Scientist: The target is an RxLR effector protein from Peronospora belbahrii, possibly just one domain of it, and the binder is a nanobody, numbered sequentially along its chain.

Target sequence: MDKMKKATEKLKEFGLEKIKIVDTLFKNQLFEKYESYMRSAFGSKSDMVIIKMLEDNLGDTIVAKQIAAGDELMAEWRTKQFKLWLIEGKQPDDVKSKSKTNAADELLKQVWRTYEIFHGKRKVT

Starting nanobody: QVQLQESGGGLVQAGGSLRLSCAASGSIRDDDVVGWYRQAPGKQREFVAISAYGLSRYAGSVKGRFTISRDNAKNTVYLQMNSLEPEDTAVYYCNVDIGNTDYWGQGTQVTVSA

Computed backbone of the complex, before any changes:
């Protein structure tokens, strides 16, 4: 069984794909076990693969809101997710459009504005 | 404070190849965003290529002809430019984001003659 299949199985074994209440995913003690497993399996790429696994199973905006709702320790996870979005070619307008669809969603608006600043520094047009 | 020094530019005939190098005075990690940008005379600086996490993205005009790479042990970023066209003529700038700080090189001239 390849590493990606095992990573998905571990995510589901720990129930992490079902955690949608903001500010609870990255504080879950089973997330710490998952992180340790992923570091052993993927080494220095573990955090990028963790973000991809979470996005594939929860959705990129749900993961971004989990991070945005967190404390200052989540700033590193935010930067890691935004770097992945930058490489994948995601535009600030893509996130802005989702925030307008969910007009009452203040966390998604925060995600959009923060990504716009991050993206603008790199001038990737 | 990180300094970037580009090299490898010059004059080349259309269809030719060049490899640009960008040596950094500090460490570059896999998750640091590295990139190349270019500015032709009278035009705005434009995106050419970026890379992080072993992944890369290219401007449409250079995809398939240019390859960004890095050697983190040497703190160096590369741009391999193949099948060069006169429209590739520009000053090429290296960019590295380390510790959430953008660093830019002074640029290296690439001139592609018909």
């Amino acid at each position: 069984m390849d590493k990606m299949k095992k990573a998905t199985e571990k995510l589901k074994e720990f129930g992490l794909e079902k955690i949608k209440i903001v500010d609870t995913l990255f504080k879950n003690q089973l997330f710490e076990k998952y992180e340790s497993y992923m570091r052993s399996a993927f080494g220095s790429k573990s955090d990028m693969v963790i973000i991809k696994m979470l996005e594939d199973n929860l959705g990129d905006t749900i993961v971004a809101k989990q991070i945005a709702a967190g404390d200052e320790l989540m700033a590193e996870w935010r930067t890691k997710q935004f770097k992945l979005w930058l490489i994948e070619g995601k535009q600030p307008d893509d996130v802005k459009s989702k925030s307008k669809t969910n007009a009452a969603d203040e966390l998604l608006k925060q995600v959009w504005r923060t990504y716009e600043i991050f993206h603008g520094k790199r001038k990737v047009t | 404070q990180v300094q970037l020094q580009e090299s490898g530019g010059g004059l080349v005939q259309a269809g030719g190849s060049l490899r640009l190098s960008c040596a950094a005075s500090g460490s570059i990690r896999d998750d640091d965003v590295v990139g190349w940008y270019r500015q032709a005379p009278g035009k705005q600086r434009e995106f050419v290529a970026i890379s992080a996490y072993g992944l890369s993205r290219y401007a449409g005009s250079v995809k398939g002809r240019f390859t960004i790479s890095r050697d983190n042990a040497k703190n160096t970023v590369y741009l391999q430019m193949n099948s060069l066209e006169p429209e590739d003529t520009a000053v090429y700038y290296c960019n590295v984001d380390i510790g959430n700080t953008d660093y830019w090189g002074q640029g290296t001239q690439v001139t592609v003659s018909a």

What is the site like?

Colleague: It is largely helical and rich in lysine and arginine, with exposed hydrophobic residues among them. The nanobody's CDR2 covers target Met48, Leu86 and Ile87, and CDR1 meets target Lys83. Asp97 in CDR3 forms a salt bridge with target Arg122, while framework Tyr37 hydrogen-bonds to that arginine's backbone and framework Phe47 rests on target Val124. Every structure and every effect on binding here is a computed prediction, not a measurement.

Scientist: With that as the parent sequence, how does p.Asp31Glu/p.Ile50Gln/p.Ser56Asn/p.Asn100Met fare?

Colleague: It ranks far lower, and no reliable complex emerges. In the parent, CDR2's Ile50 sits against target Leu86, Ile87 and Val124, and Asp31 in CDR1 hydrogen-bonds through its backbone to target Lys83. Ser56 in CDR2 and Asn100 in CDR3 only graze the target. A polar glutamine on that hydrophobic patch is a plausible cause, but the replacements cannot be separated.

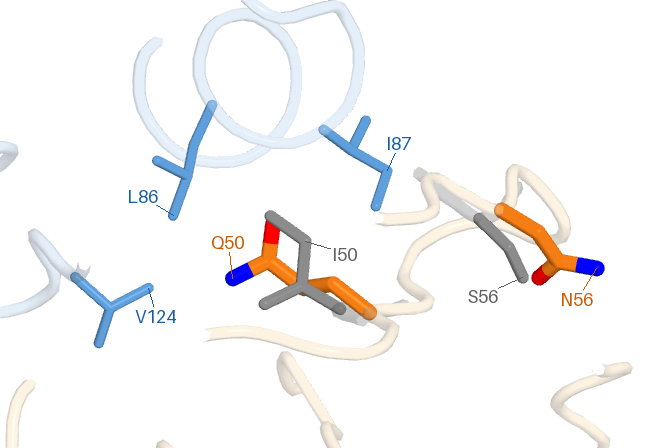
Binder replacements p.Ile50Gln/p.Ser56Asn near target Leu86, Ile87 and Val124, with old side chains gray, new ones orange and target residues blue. In every panel, a dashed line is a polar contact in that particular model; the text follows the consensus of the predictions, so the two can differ.

Scientist: What about p.Tyr53His?

Colleague: That is predicted to be very harmful. Tyr53 in CDR2 lies against target Met48 and Lys83, and with histidine the binder's placement becomes uncertain. The smaller, more polar ring probably covers the methionine less well.

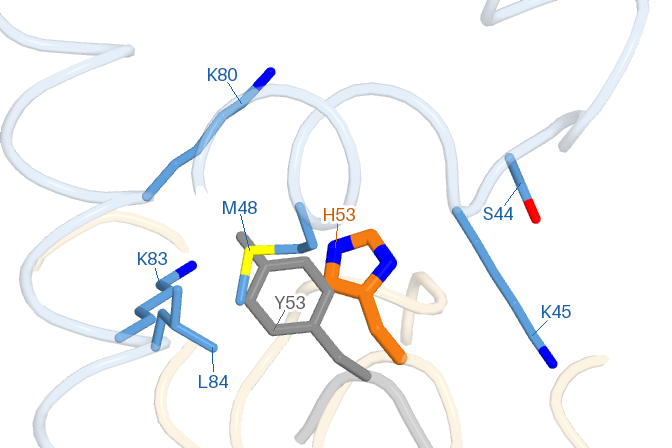
Replacement p.Tyr53His among target Lys45, Met48, Lys80 and Lys83.

Scientist: And p.Arg57Leu, further along CDR2?

Colleague: The variant ranks much lower, with no dependable pose. Arg57 hydrogen-bonds to the backbone of target Leu86 and leans on Gly89. Leucine is shorter and has no side-chain donor, which may explain the loss.

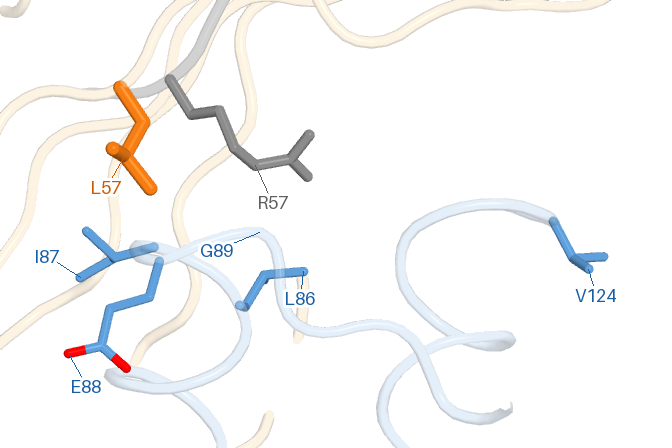
Replacement p.Arg57Leu beside target Leu86, Ile87, Glu88 and Gly89.

Scientist: What does p.Asp31Ser do?

Colleague: It is predicted to be harmful, and the pose is unsettled. Asp31 bonds to target Lys83 through its backbone, which serine also has, so that contact doesn't explain it. Negative charge may help near this basic surface.

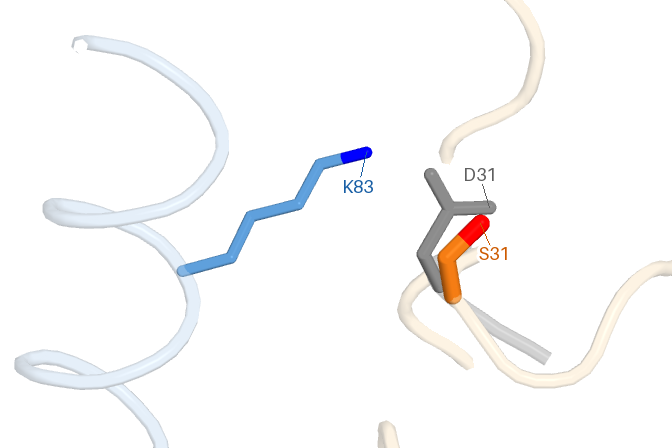
Replacement p.Asp31Ser next to target Lys83.

Scientist: How about an aromatic residue, p.Arg57Phe?

Colleague: It ranks far below the parent sequence, without a credible complex. Phenylalanine offers bulk but cannot make arginine's hydrogen bond to the target backbone. Taken with the leucine result, this suggests hydrophobic surface is no substitute for a long, polar side chain here.

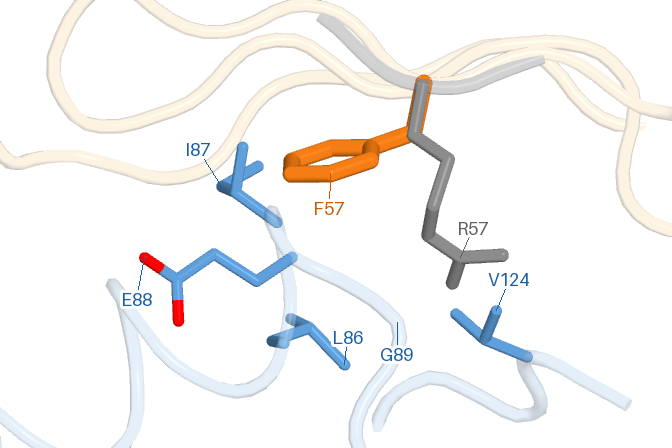
Replacement p.Arg57Phe, laid onto the parent's pose, near target Leu86, Ile87 and Gly89.

Scientist: What happens with p.Val33Leu in CDR1?

Colleague: That one is predicted to be helpful. Valine touches target Lys83 and Leu86, whereas leucine keeps Leu86 and trades Lys83 for Arg122. The extra length seems to suit the space between the target's leucine and arginine. This variant becomes the parent sequence.

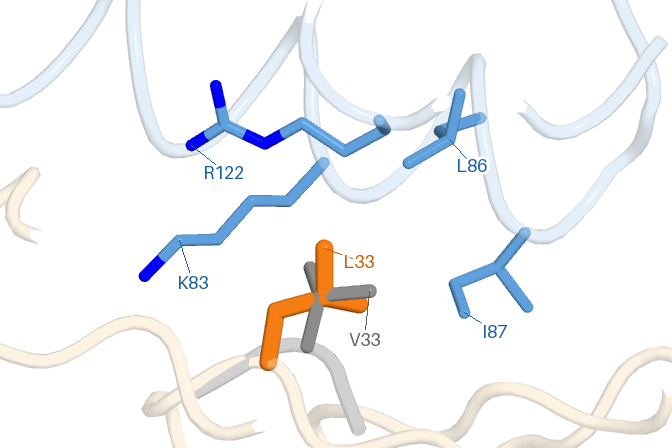
Replacement p.Val33Leu with target Lys83, Leu86, Ile87 and Arg122.

Scientist: From there, p.Leu33Phe/p.Ser56Thr/p.Asp97Glu/p.Asn100Tyr?

Colleague: It ranks much lower. Phe33 keeps leucine's partners and adds target Lys83, Ile87 and Phe118. Glu97 preserves the salt bridge to target Arg122, while Thr56 and Tyr100 only brush the surface. Binder Arg57 also gains target Val124 and a hydrogen bond to the Thr125 backbone. These contacts don't account for the drop, and a fuller interface need not rank higher.

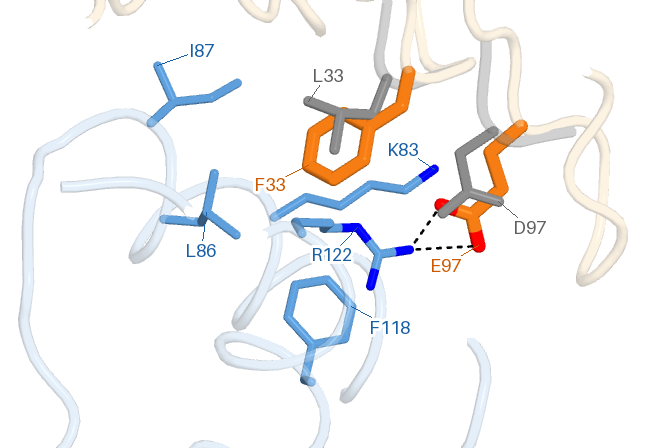
Replacements p.Leu33Phe/p.Asp97Glu near target Lys83, Leu86, Phe118 and Arg122.

Scientist: And p.Asp30Asn/p.Asp31Glu/p.Leu33Gln/p.Asp97Tyr?

Colleague: The combination is predicted to be harmful. In CDR1, Asn30 loses aspartate's hydrogen bond to target Ser44, and Gln33 hardly reaches leucine's partners. Glu31 keeps the backbone bond but lies near the like charge of target Asp47. Tyr97 gives up the salt bridge to lie against target Lys83, Phe118 and Arg122. Binder Asp102 takes over that bridge and Arg57 bonds to target Thr125, but binder Ala52 leaves target Ile87. Weaker packing and charge repulsion could both contribute.

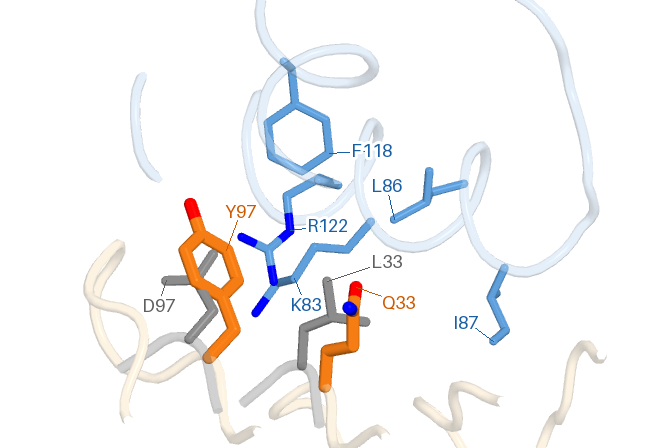
Replacements p.Leu33Gln/p.Asp97Tyr among target Lys83, Leu86, Phe118 and Arg122.

Scientist: What of p.Leu33Glu/p.Ser51Asn/p.Tyr53Ile/p.Leu55Ser?

Colleague: Far lower in rank, with no trustworthy placement. In the parent, Leu33 contacts target Leu86 and Arg122, Tyr53 covers Met48 and Lys80, and CDR2's Leu55 meets Met48 and Ile87. Its neighbour Ser51 is marginal. Removing so much hydrophobic cover at once is a likely cause, though no single replacement can be blamed.

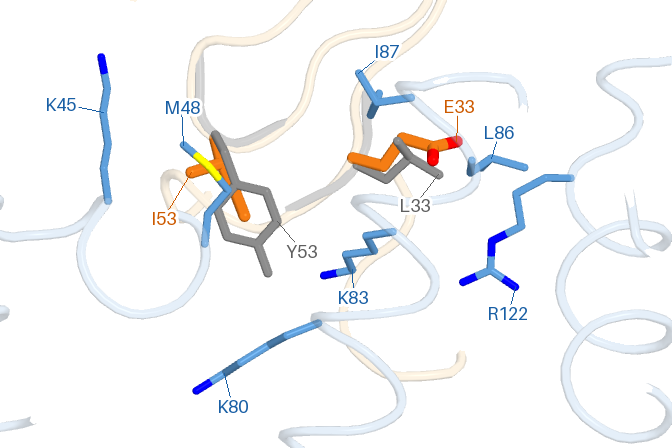
Replacements p.Leu33Glu/p.Tyr53Ile, laid onto the parent's pose, near target Met48, Lys80, Leu86 and Arg122.

Scientist: How does p.Asp31Gln/p.Leu55Val/p.Arg57Leu/p.Asn100Leu compare?

Colleague: It is predicted to be very harmful, and the docking is uncertain. Position 31 loses its charge, position 55 is shortened beside target Met48 and Ile87, and position 100 had little contact to lose. Arg57, which in this parent rests on target Ile87 and Gly89, becomes leucine. That replacement ranked far lower alone, so it may be enough here too.

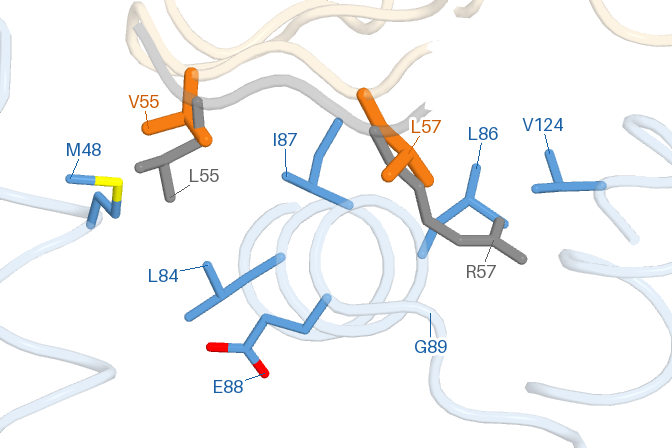
Replacements p.Leu55Val/p.Arg57Leu near target Met48, Ile87 and Gly89.

Scientist: And p.Asp30Leu alone?

Colleague: It is predicted to be harmless, ranking about level. Aspartate's hydrogen bond to target Ser44 disappears, and leucine just skims Ser44 and Lys45. That bond apparently matters little. The parent sequence keeps Asp30.

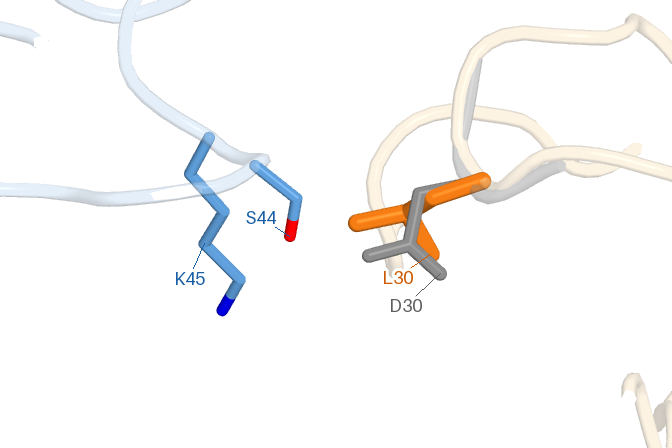
Replacement p.Asp30Leu beside target Ser44 and Lys45.

Scientist: What about p.Asp30Glu/p.Tyr53Arg/p.Leu55Phe/p.Asp97Gln?

Colleague: This variant ranks far lower and yields no convincing pose. Position 30 has looked tolerant, so the others are likelier causes. Arg53 puts positive charge where tyrosine met target Met48 and Lys80, Phe55 adds bulk by Ile87, and neutral Gln97 cannot form the salt bridge to Arg122.

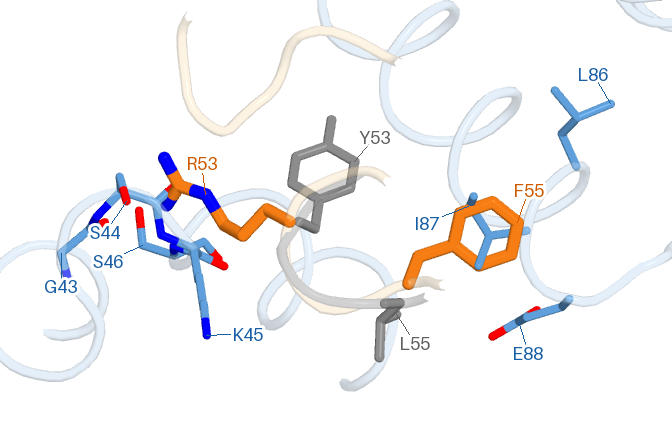
Replacements p.Tyr53Arg/p.Leu55Phe, laid onto the parent's pose, near target Ser44, Lys45 and Ile87.

Scientist: What does p.Ile50Gly do?

Colleague: The prediction is that it is very harmful, leaving the complex ill-defined. Glycine removes the whole side chain that touches target Leu86, Ile87 and Val124, and it may also loosen the binder's backbone. As a lone replacement, it supports reading Ile50 as a hydrophobic anchor.

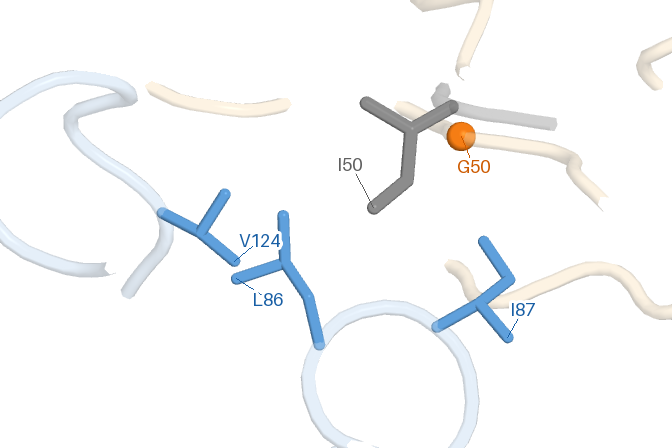
Replacement p.Ile50Gly facing target Leu86, Ile87 and Val124.

Scientist: And p.Asp102Glu in CDR3?

Colleague: Its rank is essentially unchanged. Aspartate grazes target Lys121, and glutamate grazes both Lys121 and Arg122. The charge is the same and the added length makes no firm contact, so Asp102 stays.

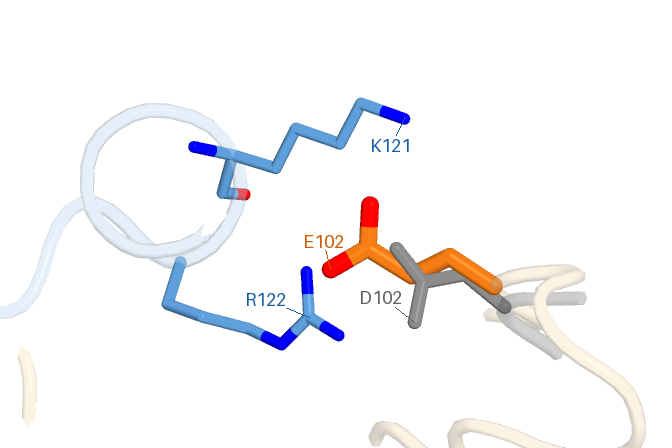
Replacement p.Asp102Glu near target Lys121 and Arg122.

Scientist: How does p.Ala52Tyr in CDR2 fare?

Colleague: It ranks higher. Alanine reaches only target Ile87, while tyrosine spreads across Lys83, Leu84 and Ile87, probably filling unused space along the helix. The surroundings adjust too. Binder Tyr53 gains target Lys45, Arg57 bonds to the Thr125 backbone, and the backbone of binder Asp97 bonds to Lys83. Meanwhile binder Asp31 loses its bond to Lys83, and Leu33 leaves target Leu86. Tyr52 joins Leu33 in the parent sequence.

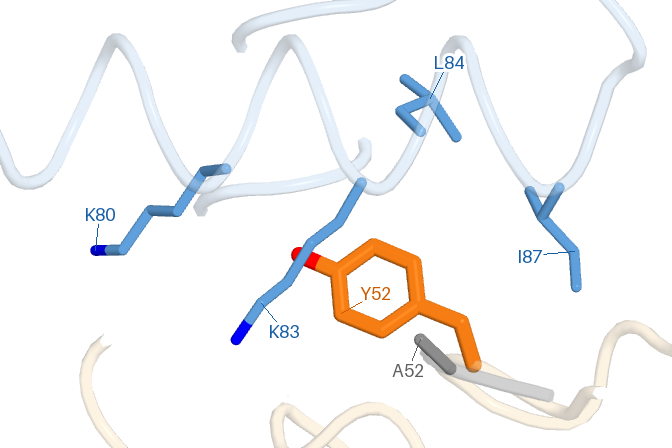
Replacement p.Ala52Tyr with target Lys80, Lys83, Leu84 and Ile87.

Scientist: On that parent, p.Asp32Asn/p.Tyr53Trp/p.Ser56Thr/p.Asp97Glu?

Colleague: Together they are predicted to be helpful. Trp53 lies against target Ser44, Lys45 and Met48, giving up tyrosine's hydrogen bond to the Ser44 backbone. Where Asp97 paired with target Lys83 and Arg122, Glu97 pairs only with Lys83 and loses the backbone bond, while binder Asp31 regains its own. Asn32 in CDR1 and Thr56 make only glancing contact. The broader ring may help, but nothing isolates it. The replacements at 56 and 97 also appeared in a much lower-ranking variant, so context matters. All four enter the parent sequence.

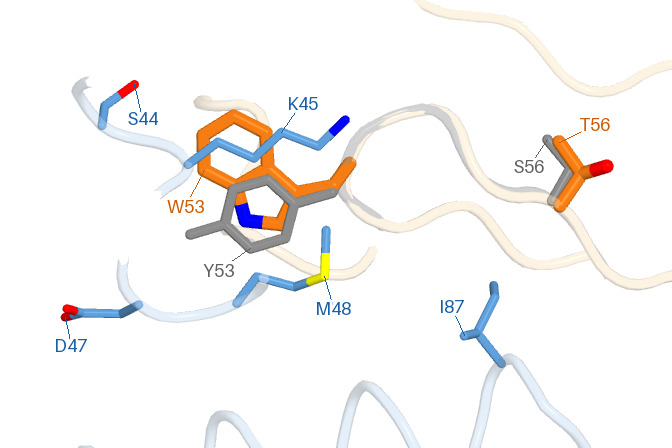
Replacements p.Tyr53Trp/p.Ser56Thr near target Ser44, Lys45, Met48 and Ile87.

Scientist: What happens with p.Thr56Leu/p.Arg57Ile/p.Glu97Trp/p.Asn100Gln?

Colleague: It ranks far lower, and the binder has no well-supported position. Isoleucine cannot make Arg57's bond to the target Thr125 backbone, and tryptophan cannot make Glu97's salt bridge to Lys83. Asn100, which now hydrogen-bonds to target Thr79, is lengthened, while Thr56 was peripheral. The result fits the other losses of Arg57, though the causes are entangled.

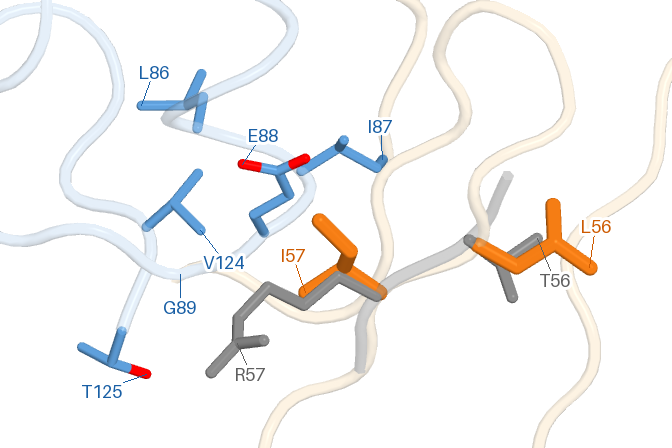
Replacements p.Thr56Leu/p.Arg57Ile, laid onto the parent's pose, near target Ile87, Gly89 and Thr125.

Scientist: And p.Asp31Glu/p.Leu33Asn/p.Ile50Leu/p.Thr56Ser?

Colleague: That is predicted to be strongly harmful, with the pose in doubt. Asn33 puts a polar group where leucine rests on target Lys83, and Leu50 changes the shape that meets Leu86, Ile87 and Val124. Either could matter, as could lengthening Asp31, which bonds to target Lys83. Position 56 merely reverts to serine.

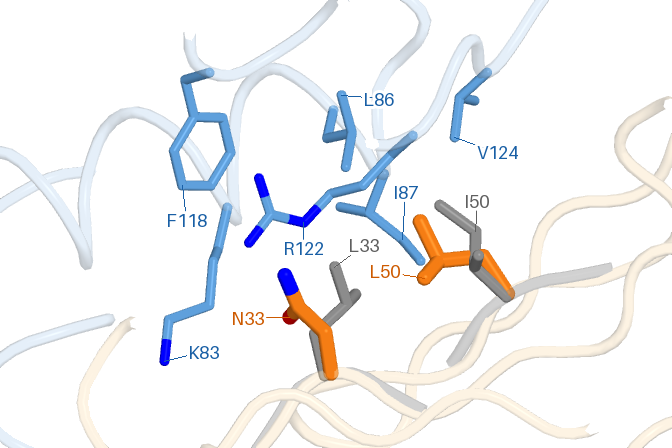
Replacements p.Leu33Asn/p.Ile50Leu, laid onto the parent's pose, near target Lys83, Leu86, Ile87 and Val124.

Scientist: Which design comes out best overall?

Colleague: The one carrying p.Asp32Asn/p.Val33Leu/p.Ala52Tyr/p.Tyr53Trp/p.Ser56Thr/p.Asp97Glu. It ranks far higher than the start and its interface is predicted with confidence, though real binding is unknown.

Final nanobody: QVQLQESGGGLVQAGGSLRLSCAASGSIRDDNLVGWYRQAPGKQREFVAISYWGLTRYAGSVKGRFTISRDNAKNTVYLQMNSLEPEDTAVYYCNVEIGNTDYWGQGTQVTVSA

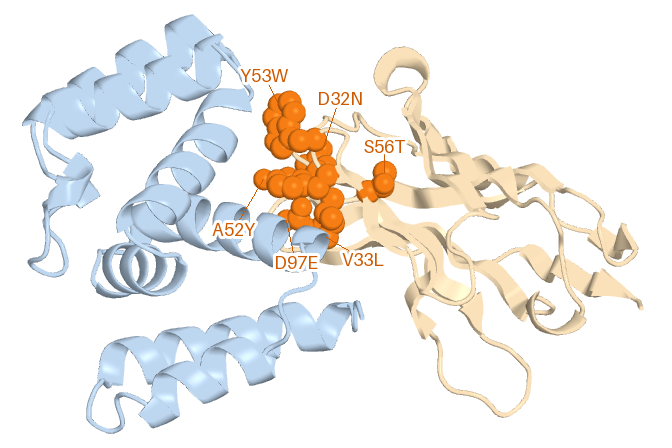
The whole final complex, with the target pale blue, the binder pale orange and side chains that differ from the start as orange spheres.

Scientist: So what does this target want from a binder?

Colleague: The predictions favor hydrophobic cover around target Ile87. Binder Ile50 spans target Leu86, Ile87 and Val124, supported by Leu55 on Ile87 and Phe47 on Val124. Tyrosine at 52 reaches across target Lys83 and Leu84, a large aromatic at 53 covers Met48, and leucine is preferred to valine at 33.

Around that core, they favor arginine at 57 to reach the target backbone, aspartate at 31, and an acid at 97 facing target Lys83 or Arg122. In the final model, binder Tyr37 and Asp102 also engage Arg122, and Asn100 bonds to target Thr79. Position 30 accepts leucine, and 102 accepts either acid.

They disfavor glycine at 50, histidine at 53, serine at 31 and hydrophobic residues at 57. Polar residues at 33 or 50 and neutral ones at 97 also look risky, although that evidence comes only from combined replacements.